# Nanobody substitutions against phosphopantetheine adenylyltransferase

The target is phosphopantetheine adenylyltransferase from Lactobacillaceae.

Target sequence: MTKAVFPGSFDPLTNGHLDIINRASRLFDHLVVVVGYNNQKKSWIDVNKRVDLIQRSVDRLTNVSVLSTTGLIVDLMEQIDAQVIIRGVRNTNDFDAEKSLANFNRQLGSDIDTVLIPTTTNFESLSSTRVRELYHFKKSVKNYVPQPVFDFINEKRGLDEK

Starting nanobody, numbered sequentially: QVQLQESGGGLEQPGGSLRLSCATSGVVSYIKKMGWYRQAPGKQRELVATFYQFKKSEYADFVEGRFTISRDNAKNTVYLQMNGLRPEDTAVYYCHAEIWSSSRNKFVNYWGQGTQVTVSS

Predicted complex (target, then binder):
């Protein structure tokens, strides 16, 4: 029985993330999407809302769970008995950064491995930062985020403008 | 605020059946386990059954195959089907859940208020 975690800030969740979640959910017995956050850093979307939006975006996947943490991912993994970290890579810069992080995490938990999943070509330029930029410039984020996230961003846009 | 609410208790004859329900309300991100405990008057609270999301459910030895725990994922509701009831099953049945708390960065235990099951002698 293999349990994997997919950590990220997900501020917001994108279709690139959802693609990785869908693919990882077919490779492992259980996948836990982990929203990492820092209470001292300002985020765009409140962490509880981010968890809720992810849950609604993956609710058809019966082997996917969602939670949040401020602690080290390896400490969470011990508490939930998870063995594998899933990360998506969009390009060589991502690969170098993720390899470095994987080595750091292995030093902290010797039984933990990282699996890197290449992003589909369509999503190589997609990131939470890109979505936040489109929002800032009053552009539509349709086609970049799952439907629950799109609905939330549109509601947020209406409230912010009033 | 997570809250657990039991229902389905009542009075039954020996050999009869009851179905207990435990509904979870509030914002719930990750449930490690949910289950049922019982406490008869003058006795300590004892485990009856545990549902795990990712492994086989567990039962106390005294259940002897008579009870089945299950979960409706869409509703975050756990059920205990109790068949072959005996007078010694008379107790208050409590729902329990172990749920991840992001603010405490650990699992926290939650308990319901209990539902009475009485099996006539």
């Amino acid at each position: 029985m293999t349990k994997a975690v997919f950590p990220g800030s997900f501020d917001p969740l994108t279709n690139g993330h959802l693609d990785i979640i869908n693919r990882a959910s077919r490779l492992f017995d259980h996948l836990v999407v982990v929203v990492g956050y820092n209470n001292q850093k300002k985020s765009w979307i409140d962490v509880n809302k981010r968890v809720d939006l992810i849950q609604r975006s993956v609710d058809r996947l019966t082997n996917v769970s969602v939670l949040s943490t401020t602690g080290l991912i390896v400490d969470l993994m011990e508490q939930i008995d998870a063995q594998v970290i899933i990360r998506g890579v969009r390009n060589t810069n991502d690969f170098d950064a993720e390899k470095s992080l994987a080595n750091f995490n292995r030093q902290l938990g010797s039984d933990i491995d990282t699996v890197l999943i290449p992003t589909t070509t369509n999503f190589e330029s997609l990131s939470s930062t890109r979505v936040r930029e489109l929002y800032h410039f009053k552009k539509s984020v349709k086609n970049y985020v799952p439907q629950p996230v799109f609905d939330f961003i549109n509601e947020k846009r209406g409230l912010d403008e009033k | 605020q997570v809250q657990l609410q039991e229902s389905g208790g009542g009075l039954e004859q020996p050999g009869g059946s009851l179905r207990l329900s435990c509904a979870t309300s509030g914002v719930v991100s990750y449930i490690k386990k949910m289950g049922w405990y019982r406490q008869a008057p003058g006795k300590q609270r004892e485990l009856v059954a545990t549902f795990y999301q990712f492994k086989k459910s567990e039962y106390a030895d005294f259940v002897e195959g008579r009870f089945t725990i299950s979960r409706d994922n869409a509703k975050n509701t756990v059920y205990l089907q109790m068949n072959g009831l005996r007078p010694e099953d008379t107790a208050v049945y409590y729902c329990h859940a172990e749920i991840w708390s992001s603010s405490r960065n650990k699992f926290v235990n939650y308990w319901g208020q209990g539902t009475q099951v009485t099996v006539s002698s």

All structures and binding effects described here are predicted by computation, not measured in the laboratory.

## Lysine 32 to asparagine, phenylalanine 54 to glycine, serine 102 to asparagine, phenylalanine 107 to leucine

In the starting binder, Lys32 (CDR1) grazes target Gln79, and Phe54 (CDR2) rests on target Lys3 and His30. In CDR3, Ser102 hydrogen-bonds to target Ser68, while Phe107 lies against target Gln79 and Ile80. Next to the starting design, this mutant is predicted to bind better, and it becomes the reference.

Asn102 adds a bond to the target Ser68 backbone, Leu107 retains target Gln79, and Asn32 and Gly54 make only glancing contacts. Binder Gln53 now bonds to target Lys3 and His30, perhaps using space vacated by the ring at 54.

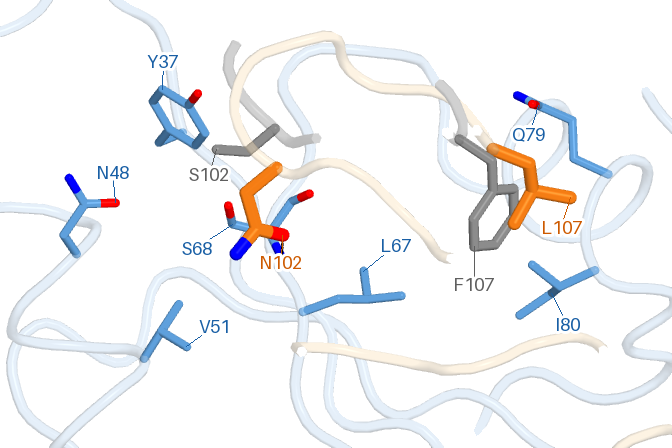
Serine 102 to asparagine and phenylalanine 107 to leucine near target Ser68, Gln79 and Ile80, with old side chains gray, new ones orange and target residues blue. Each close-up shows one of several predicted models, with close polar atoms joined by dashes; the description keeps to bonds found in a majority of the models.

## Valine 28 to threonine, glutamine 53 to asparagine, leucine 107 to phenylalanine

Binder Val28 (CDR1) has no stable contact, Gln53 bonds to target Lys3 and His30, and Leu107 meets target Gln79. The mutant should bind far less tightly than the reference. No reliable pose emerges, so contacts cannot explain the result, although the shorter amide at 53 may fall short of target His30.

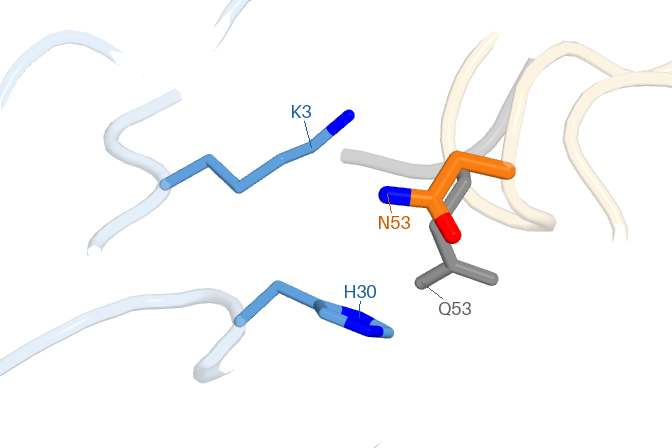
Glutamine 53 to asparagine beside target Lys3 and His30.

## Asparagine 32 to valine, tyrosine 52 to asparagine, lysine 56 to proline

Binder Asn32 brushes target Lys3, Gln79 and Ile80. In CDR2, Tyr52 has no lasting partner and Lys56 skims target Met1. The predicted binding outlook is positive, and this mutant becomes the reference.

Val32 packs against target Ile80, Pro56 against Met1, and Asn52 bonds to Lys3. Binder Gly54 pairs backbones with target Thr2 and Lys55 bonds to target Gln83, although Gln53 releases target Lys3. Matching nonpolar side chains to nonpolar partners probably contributes.

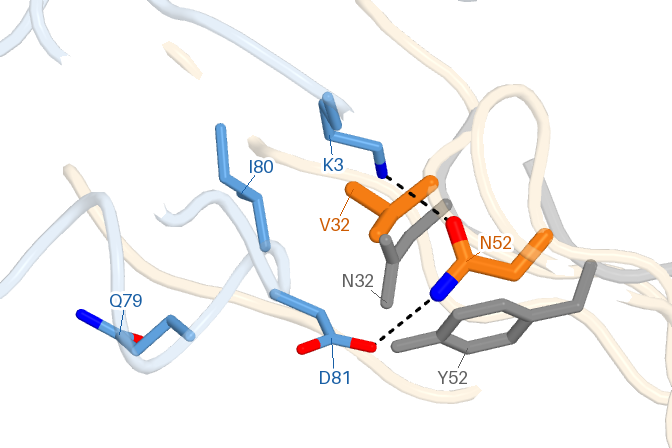
Asparagine 32 to valine and tyrosine 52 to asparagine near target Lys3 and Ile80.

## Glutamine 53 to arginine, glycine 54 to phenylalanine, asparagine 102 to serine

Binder Gln53 and Gly54 bond through their backbones to target His30 and Thr2, and Asn102 engages target Leu67 and Ser68. With these substitutions, the binder is expected to grip far more loosely than the reference.

Arg53 reaches the target Thr62 backbone, Phe54 lies on Met1, His30 and Asn63, and Ser102 keeps its bonds but loses its packing. Binder contacts with target Lys3, Ile80 and Gln83 are lost, suggesting that the added bulk displaces CDR2.

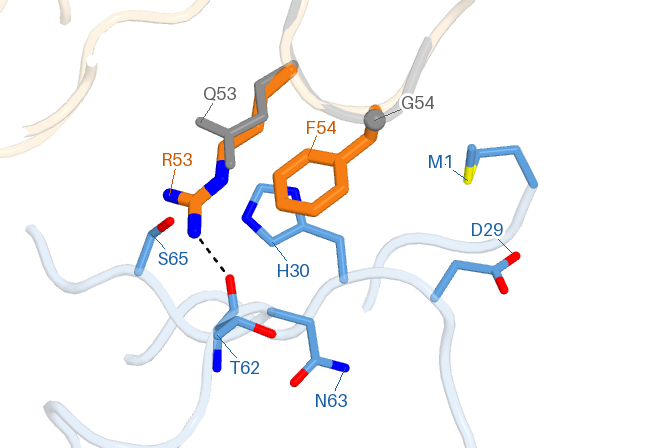
Glycine 54 to phenylalanine and glutamine 53 to arginine near target His30, Thr62 and Asn63, with the old binder superposed on the new pose.

## Valine 32 to glutamine, asparagine 52 to phenylalanine, proline 56 to methionine, tryptophan 100 to tyrosine

Binder Val32, Asn52 and Pro56 contact target Ile80, Lys3 and Met1, respectively. Trp100 (CDR3) covers target Leu67, Leu76 and Gln79 and bonds to the Ser68 backbone. Compared with the reference, the mutant binds about equally well in the model and is not retained.

The pose changes: Gln32 bonds to the backbone of target Val66 and Ser68, Phe52 meets Val47, Asn48 and Val51, and Tyr100 reaches Lys3 and Ile80. Binder Met56 is unengaged. The tie therefore says little about these residues in the original pose.

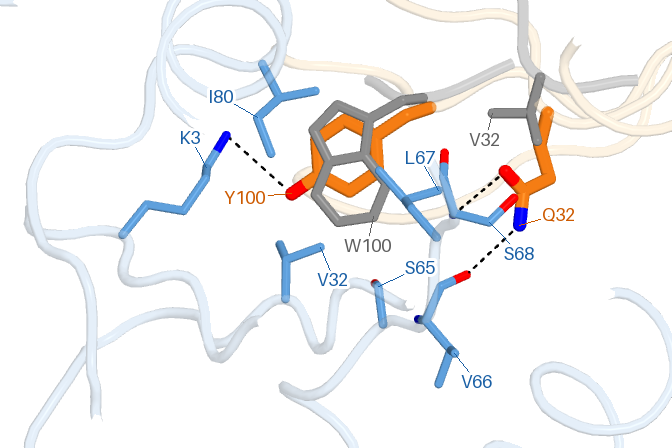
Tryptophan 100 to tyrosine and valine 32 to glutamine near target Lys3, Val66 and Leu67, with the old binder superposed on the new pose.

## Tyrosine 30 to phenylalanine, asparagine 102 to serine

Binder Tyr30 (CDR1) bonds to target Lys3 and His30 and packs on Val32, Ser65, Leu67 and Ile80. Binder Asn102 engages target Leu67 and Ser68. This mutant should bind less tightly than the reference.

Lacking the hydroxyl, Phe30 loses both bonds, along with target Ile80. Ser102 again loses packing, and binder Asn105 (CDR3) releases target Thr70. Either substitution could be responsible.

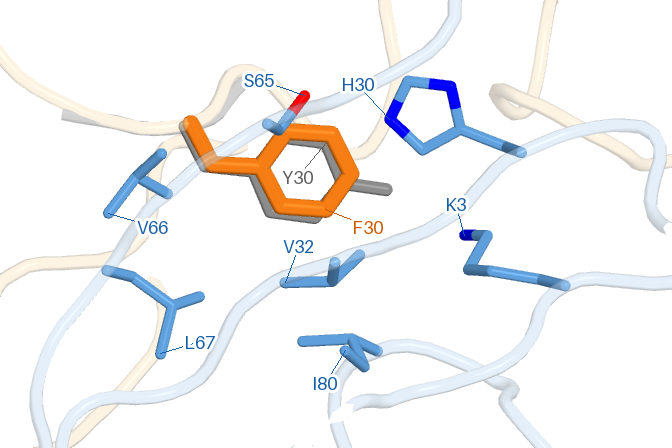
Tyrosine 30 to phenylalanine among target Lys3, His30, Val32 and Leu67.

## Valine 32 to methionine, lysine 55 to proline, leucine 107 to glycine

Binder Val32 touches target Ile80, Lys55 (CDR2) engages Asp81 and Gln83, and Leu107 grazes Gln79. The computed outlook for binding is strongly negative.

Met32 only skims target Gln79 and Ile80, Pro55 only skims Met1, and Gly107 has no steady partner. Binder Asn52 and Gly54 lose their bonds. Proline offers neither charge nor a hydrogen-bond donor, which probably deprives CDR2 of an anchor.

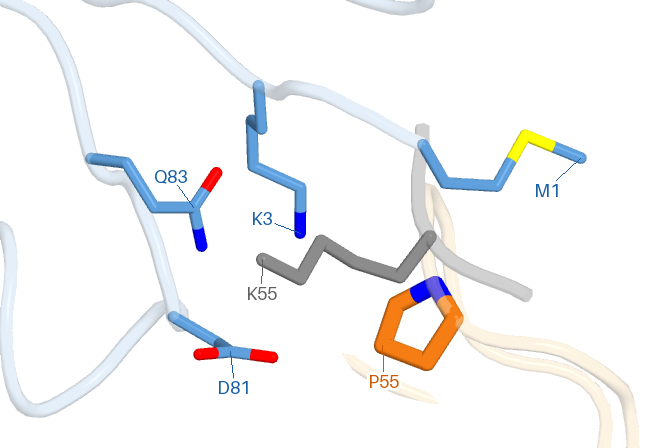
Lysine 55 to proline near target Met1, Asp81 and Gln83.

## Valine 32 to arginine, proline 56 to valine, lysine 106 to leucine, leucine 107 to phenylalanine

Binder Val32 and Pro56 rest on target Ile80 and Met1, while Lys106 and Leu107 (CDR3) brush target Gln79. Once these substitutions are made, the predicted grip is much looser than that of the reference.

Arg32 bonds to the target Gln79 backbone and Phe107 takes over Ile80, but Val56 and Leu106 are unengaged. Binder Asn52 releases target Lys3, whose positive charge may make arginine an awkward neighbor.

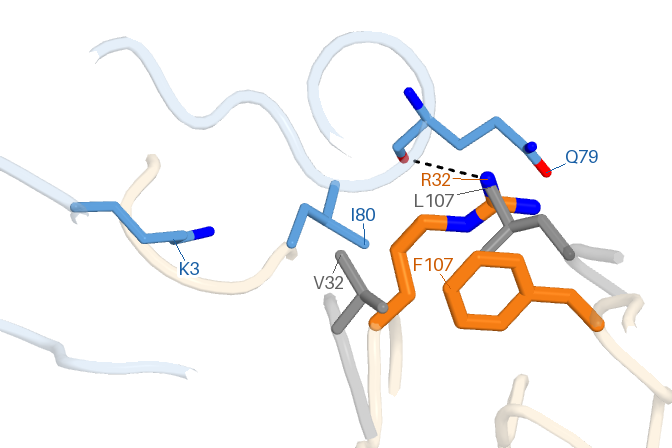
Valine 32 to arginine and leucine 107 to phenylalanine near target Lys3, Gln79 and Ile80.

## Tyrosine 30 to leucine, glycine 54 to alanine, asparagine 102 to leucine, lysine 106 to arginine

Binder Tyr30 bonds to target Lys3 and His30, Gly54 to Thr2, and Asn102 to Ser68, while Lys106 skims Gln79. Against the reference, the mutant is predicted to bind far worse. It has no dependable pose to interpret, though neither leucine can supply the side-chain hydrogen bonds of the residue it replaces.

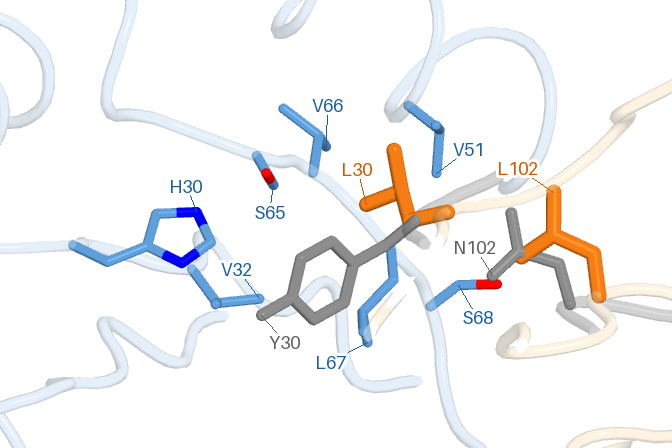
Tyrosine 30 to leucine and asparagine 102 to leucine near target His30, Leu67 and Ser68, with the mutant superposed on the earlier pose.

## Valine 32 to glutamate, leucine 107 to phenylalanine, valine 108 to leucine, asparagine 109 to aspartate

Binder Val32 meets target Ile80 and Leu107 grazes Gln79; Val108 and Asn109 (CDR3) make no stable contact. The mutant should bind much less tightly than the reference.

Glu32 forms a salt bridge with target Lys3, Phe107 covers Gln79 and Ile80, and binder positions 108 and 109 remain free. Binder Asn52 and Gly54 lose their bonds, so the new charge pair may come at the expense of CDR2.

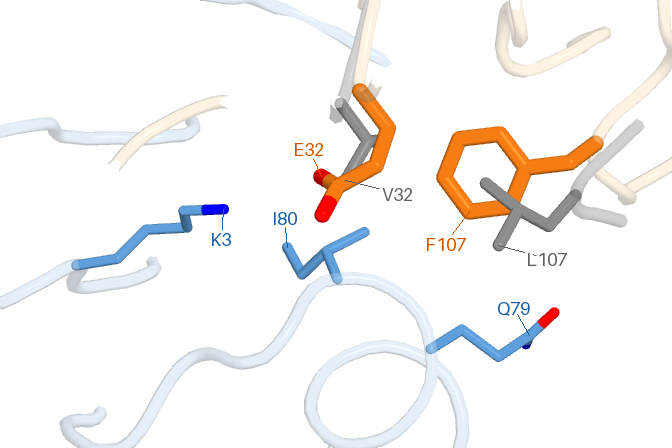
Valine 32 to glutamate and leucine 107 to phenylalanine near target Lys3, Gln79 and Ile80.

## Glycine 54 to arginine, leucine 107 to isoleucine

Binder Gly54 pairs with the target Thr2 backbone, and Leu107 lightly touches target Gln79. The modelled binding outlook is strongly unfavorable.

Ile107 packs on target Gln79, and Arg54 forms a salt bridge with Asp81 and bonds to Gln83. Binder Lys55 loses that Gln83 bond, and Asn52 and Gln53 also lose contacts. Arginine here appears to compete with its neighbor for the same site.

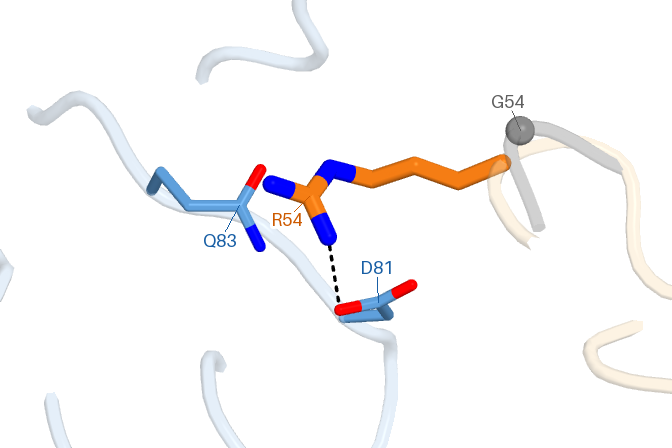
Glycine 54 to arginine beside target Asp81 and Gln83, with the old binder superposed on the new pose.

## Valine 32 to asparagine, valine 108 to leucine

Binder Val32 lies against target Ile80, and Val108 has no steady partner. With both substitutions, the binder is expected to grip more tightly, and it becomes the reference.

Asn32 keeps target Ile80 and adds a bond to Lys3, while Leu108 stays unengaged. Binder Asn52 and Gly54 lose their bonds, but Gln53 regains target Lys3, Asn105 packs on Thr69, and Leu107 reaches Ile80. A compact amide plausibly suits a position between a charged and a nonpolar target residue, although an indirect effect of Leu108 remains possible.

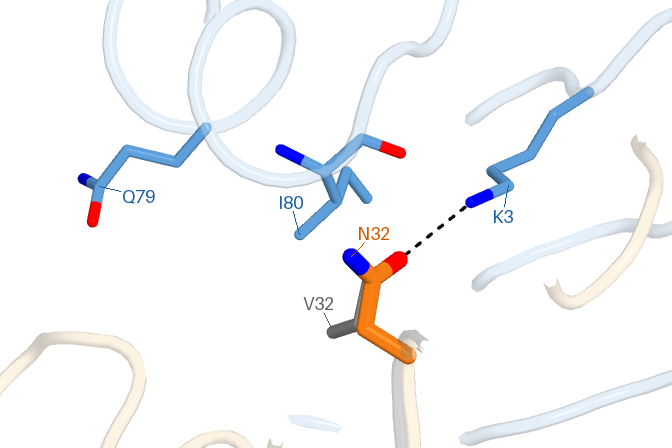
Valine 32 to asparagine near target Lys3, Gln79 and Ile80.

## Glutamine 53 to glutamate, glycine 54 to valine, proline 56 to leucine

Binder Gln53 engages target Lys3 and His30, Gly54 lightly contacts Met1 through Lys3, Asp29 and His30, and Pro56 rests on Met1. Next to the reference, predicted binding is far worse.

Glu53 shifts its backbone bond to target His30, Val54 presses on Met1, Lys3 and Asp29, and Leu56 only grazes Met1. Binder Lys55 loses target Asp81 and Gln83, possibly because branched valine pushes the loop away.

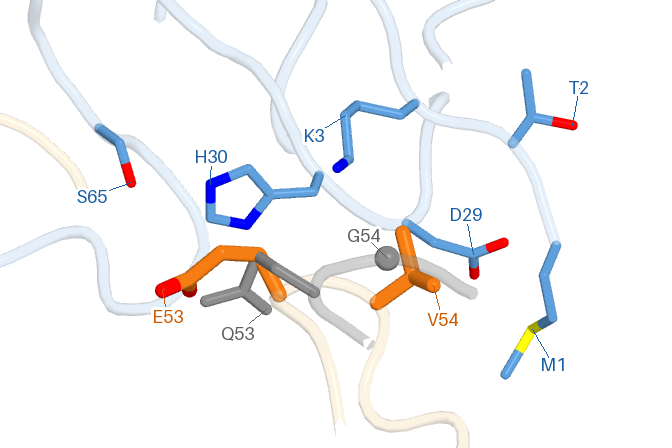
Glycine 54 to valine and glutamine 53 to glutamate near target Lys3, Asp29 and His30.

## Glycine 54 to leucine, lysine 55 to methionine, lysine 106 to arginine

Binder Gly54 skims the target's N-terminus, Lys55 forms a salt bridge with target Asp81 and bonds to Gln83, and Lys106 brushes Gln79. The mutant should bind far more weakly than the reference.

The pose changes, placing Leu54 on target Ser68 through Thr70 and leaving Met55 and Arg106 unengaged. Methionine has roughly the reach of lysine without its charge, which may help explain the move.

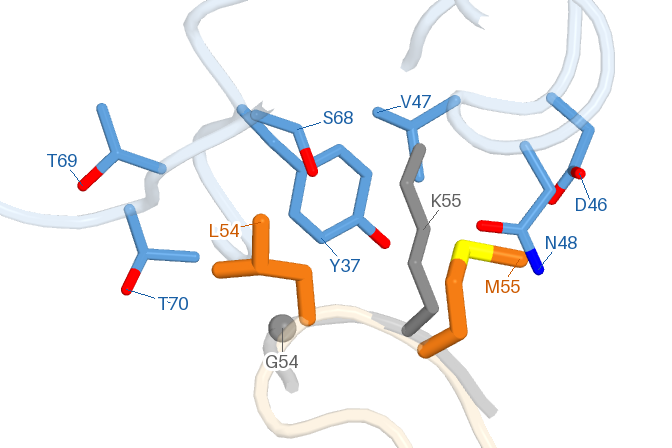
Glycine 54 to leucine and lysine 55 to methionine near target Ser68, Thr69 and Thr70, with the old binder superposed on the new pose.

## Glycine 54 to tyrosine, lysine 55 to proline

Binder Gly54 sits close to target Thr2 and His30, and Lys55 holds Asp81 and Gln83. The predicted outlook is strongly negative.

The binder again relocates, with Tyr54 on target Tyr37, Thr69 and Thr70 and Pro55 grazing Tyr37. Added bulk and lost charge probably both disfavor the original site.

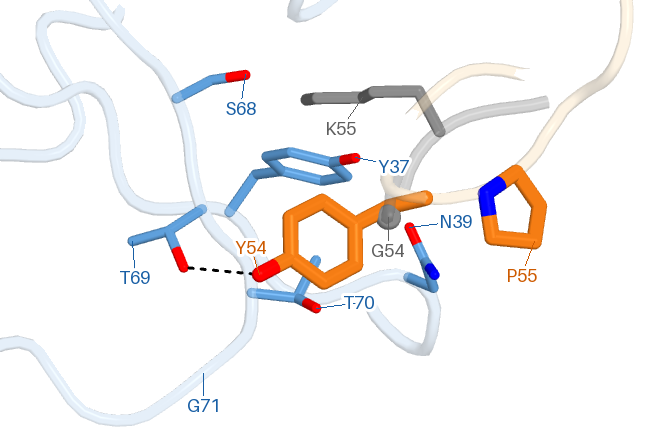
Glycine 54 to tyrosine and lysine 55 to proline near target Tyr37, Thr69 and Thr70, with the old binder superposed on the new pose.

## Glycine 54 to arginine, lysine 55 to isoleucine

Binder Gly54 borders the target's first strand, and Lys55 pairs with target Asp81 and Gln83. After these substitutions, the computed grip is far looser than that of the reference.

Arg54 merely brushes target Asn63, and Ile55 has no stable partner. Binder Gln53 releases target Lys3, and Pro56 leaves Met1. Moving the positive charge back one position apparently does not replace the salt bridge.

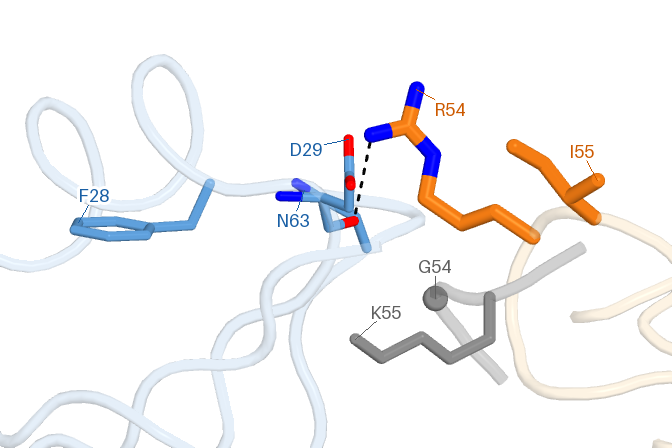
Glycine 54 to arginine and lysine 55 to isoleucine near target Asp29 and Asn63, with the old binder superposed on the new pose.

## Lysine 55 to arginine

Binder Lys55 forms a salt bridge with target Asp81 and bonds to Gln83. Compared with the reference, this mutant is predicted to bind better, and it becomes the new reference.

Arg55 keeps both interactions, adds a bond to the target Met1 backbone, and packs on Lys3 and Gln83. Its broad guanidinium group probably helps by preserving the charge while donating hydrogen bonds in more directions.

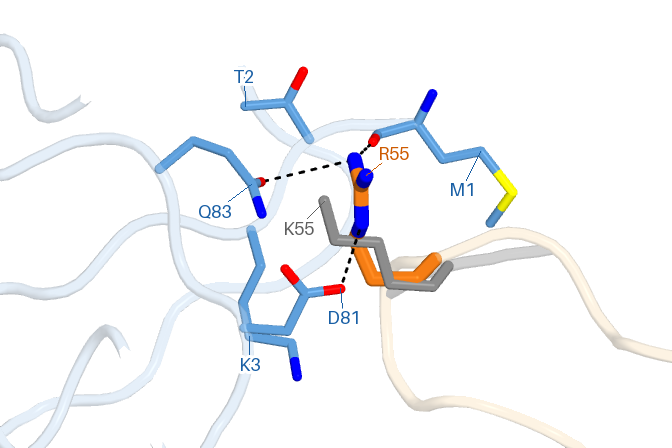
Lysine 55 to arginine among target Met1, Lys3, Asp81 and Gln83.

## Asparagine 32 to serine

Binder Asn32 bonds to target Lys3 and packs on Ile80. The mutant should bind far less tightly than the reference.

Ser32 holds neither partner, while binder Arg55 loses its packing on target Lys3 and Leu107 leaves Ile80. Serine is probably too short to span these residues, and this lone substitution suggests that Asn32 also supports neighboring contacts.

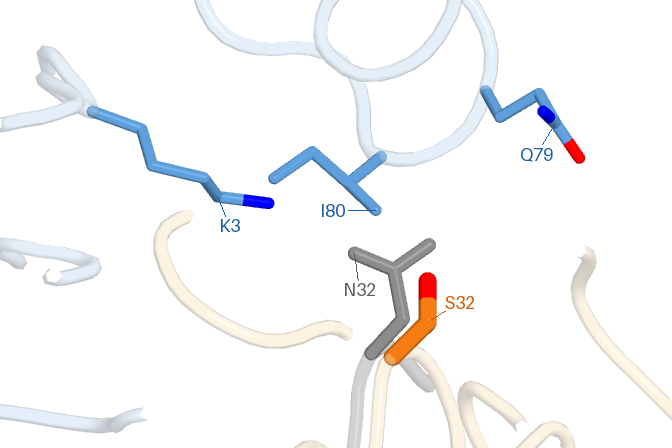
Asparagine 32 to serine near target Lys3, Gln79 and Ile80.

## Final design and target preferences

The best design is the lysine 55 to arginine mutant, which also carries Asn32, Asn52, Gly54, Pro56, Asn102, Leu107 and Leu108. It is predicted to bind far better than the starting nanobody, with a confidently modelled interface.

Final sequence: QVQLQESGGGLEQPGGSLRLSCATSGVVSYINKMGWYRQAPGKQRELVATFNQGRPSEYADFVEGRFTISRDNAKNTVYLQMNGLRPEDTAVYYCHAEIWSNSRNKLLNYWGQGTQVTVSS

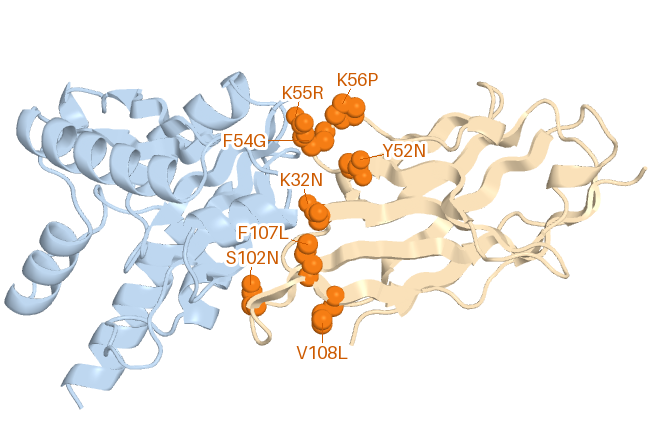
The final complex, with the target pale blue, the binder pale orange and side chains that differ from the start as orange spheres.

The predictions favor aromatic binder residues over the target's strands and adjacent helix: Tyr30 covers target Val32, Leu67 and Ile80 and bonds to Lys3, while Trp100 covers Leu67, Leu76 and Gln79. They favor amides at binder positions 32 and 53 for target Lys3, Ile80 and His30, and at 102 and 105 for target Ser68 through Thr70. Binder position 55 is best served by a positive charge, preferably arginine, facing target Asp81 and Gln83. Pro56 and Leu107 supply nonpolar packing on target Met1 and Ile80.

The predictions disfavor serine at binder position 32. They also weigh against long or charged residues there, any side chain at 54, and loss of charge at 55, although those changes occur only alongside others. A new salt bridge is not favored when neighboring contacts are lost with it.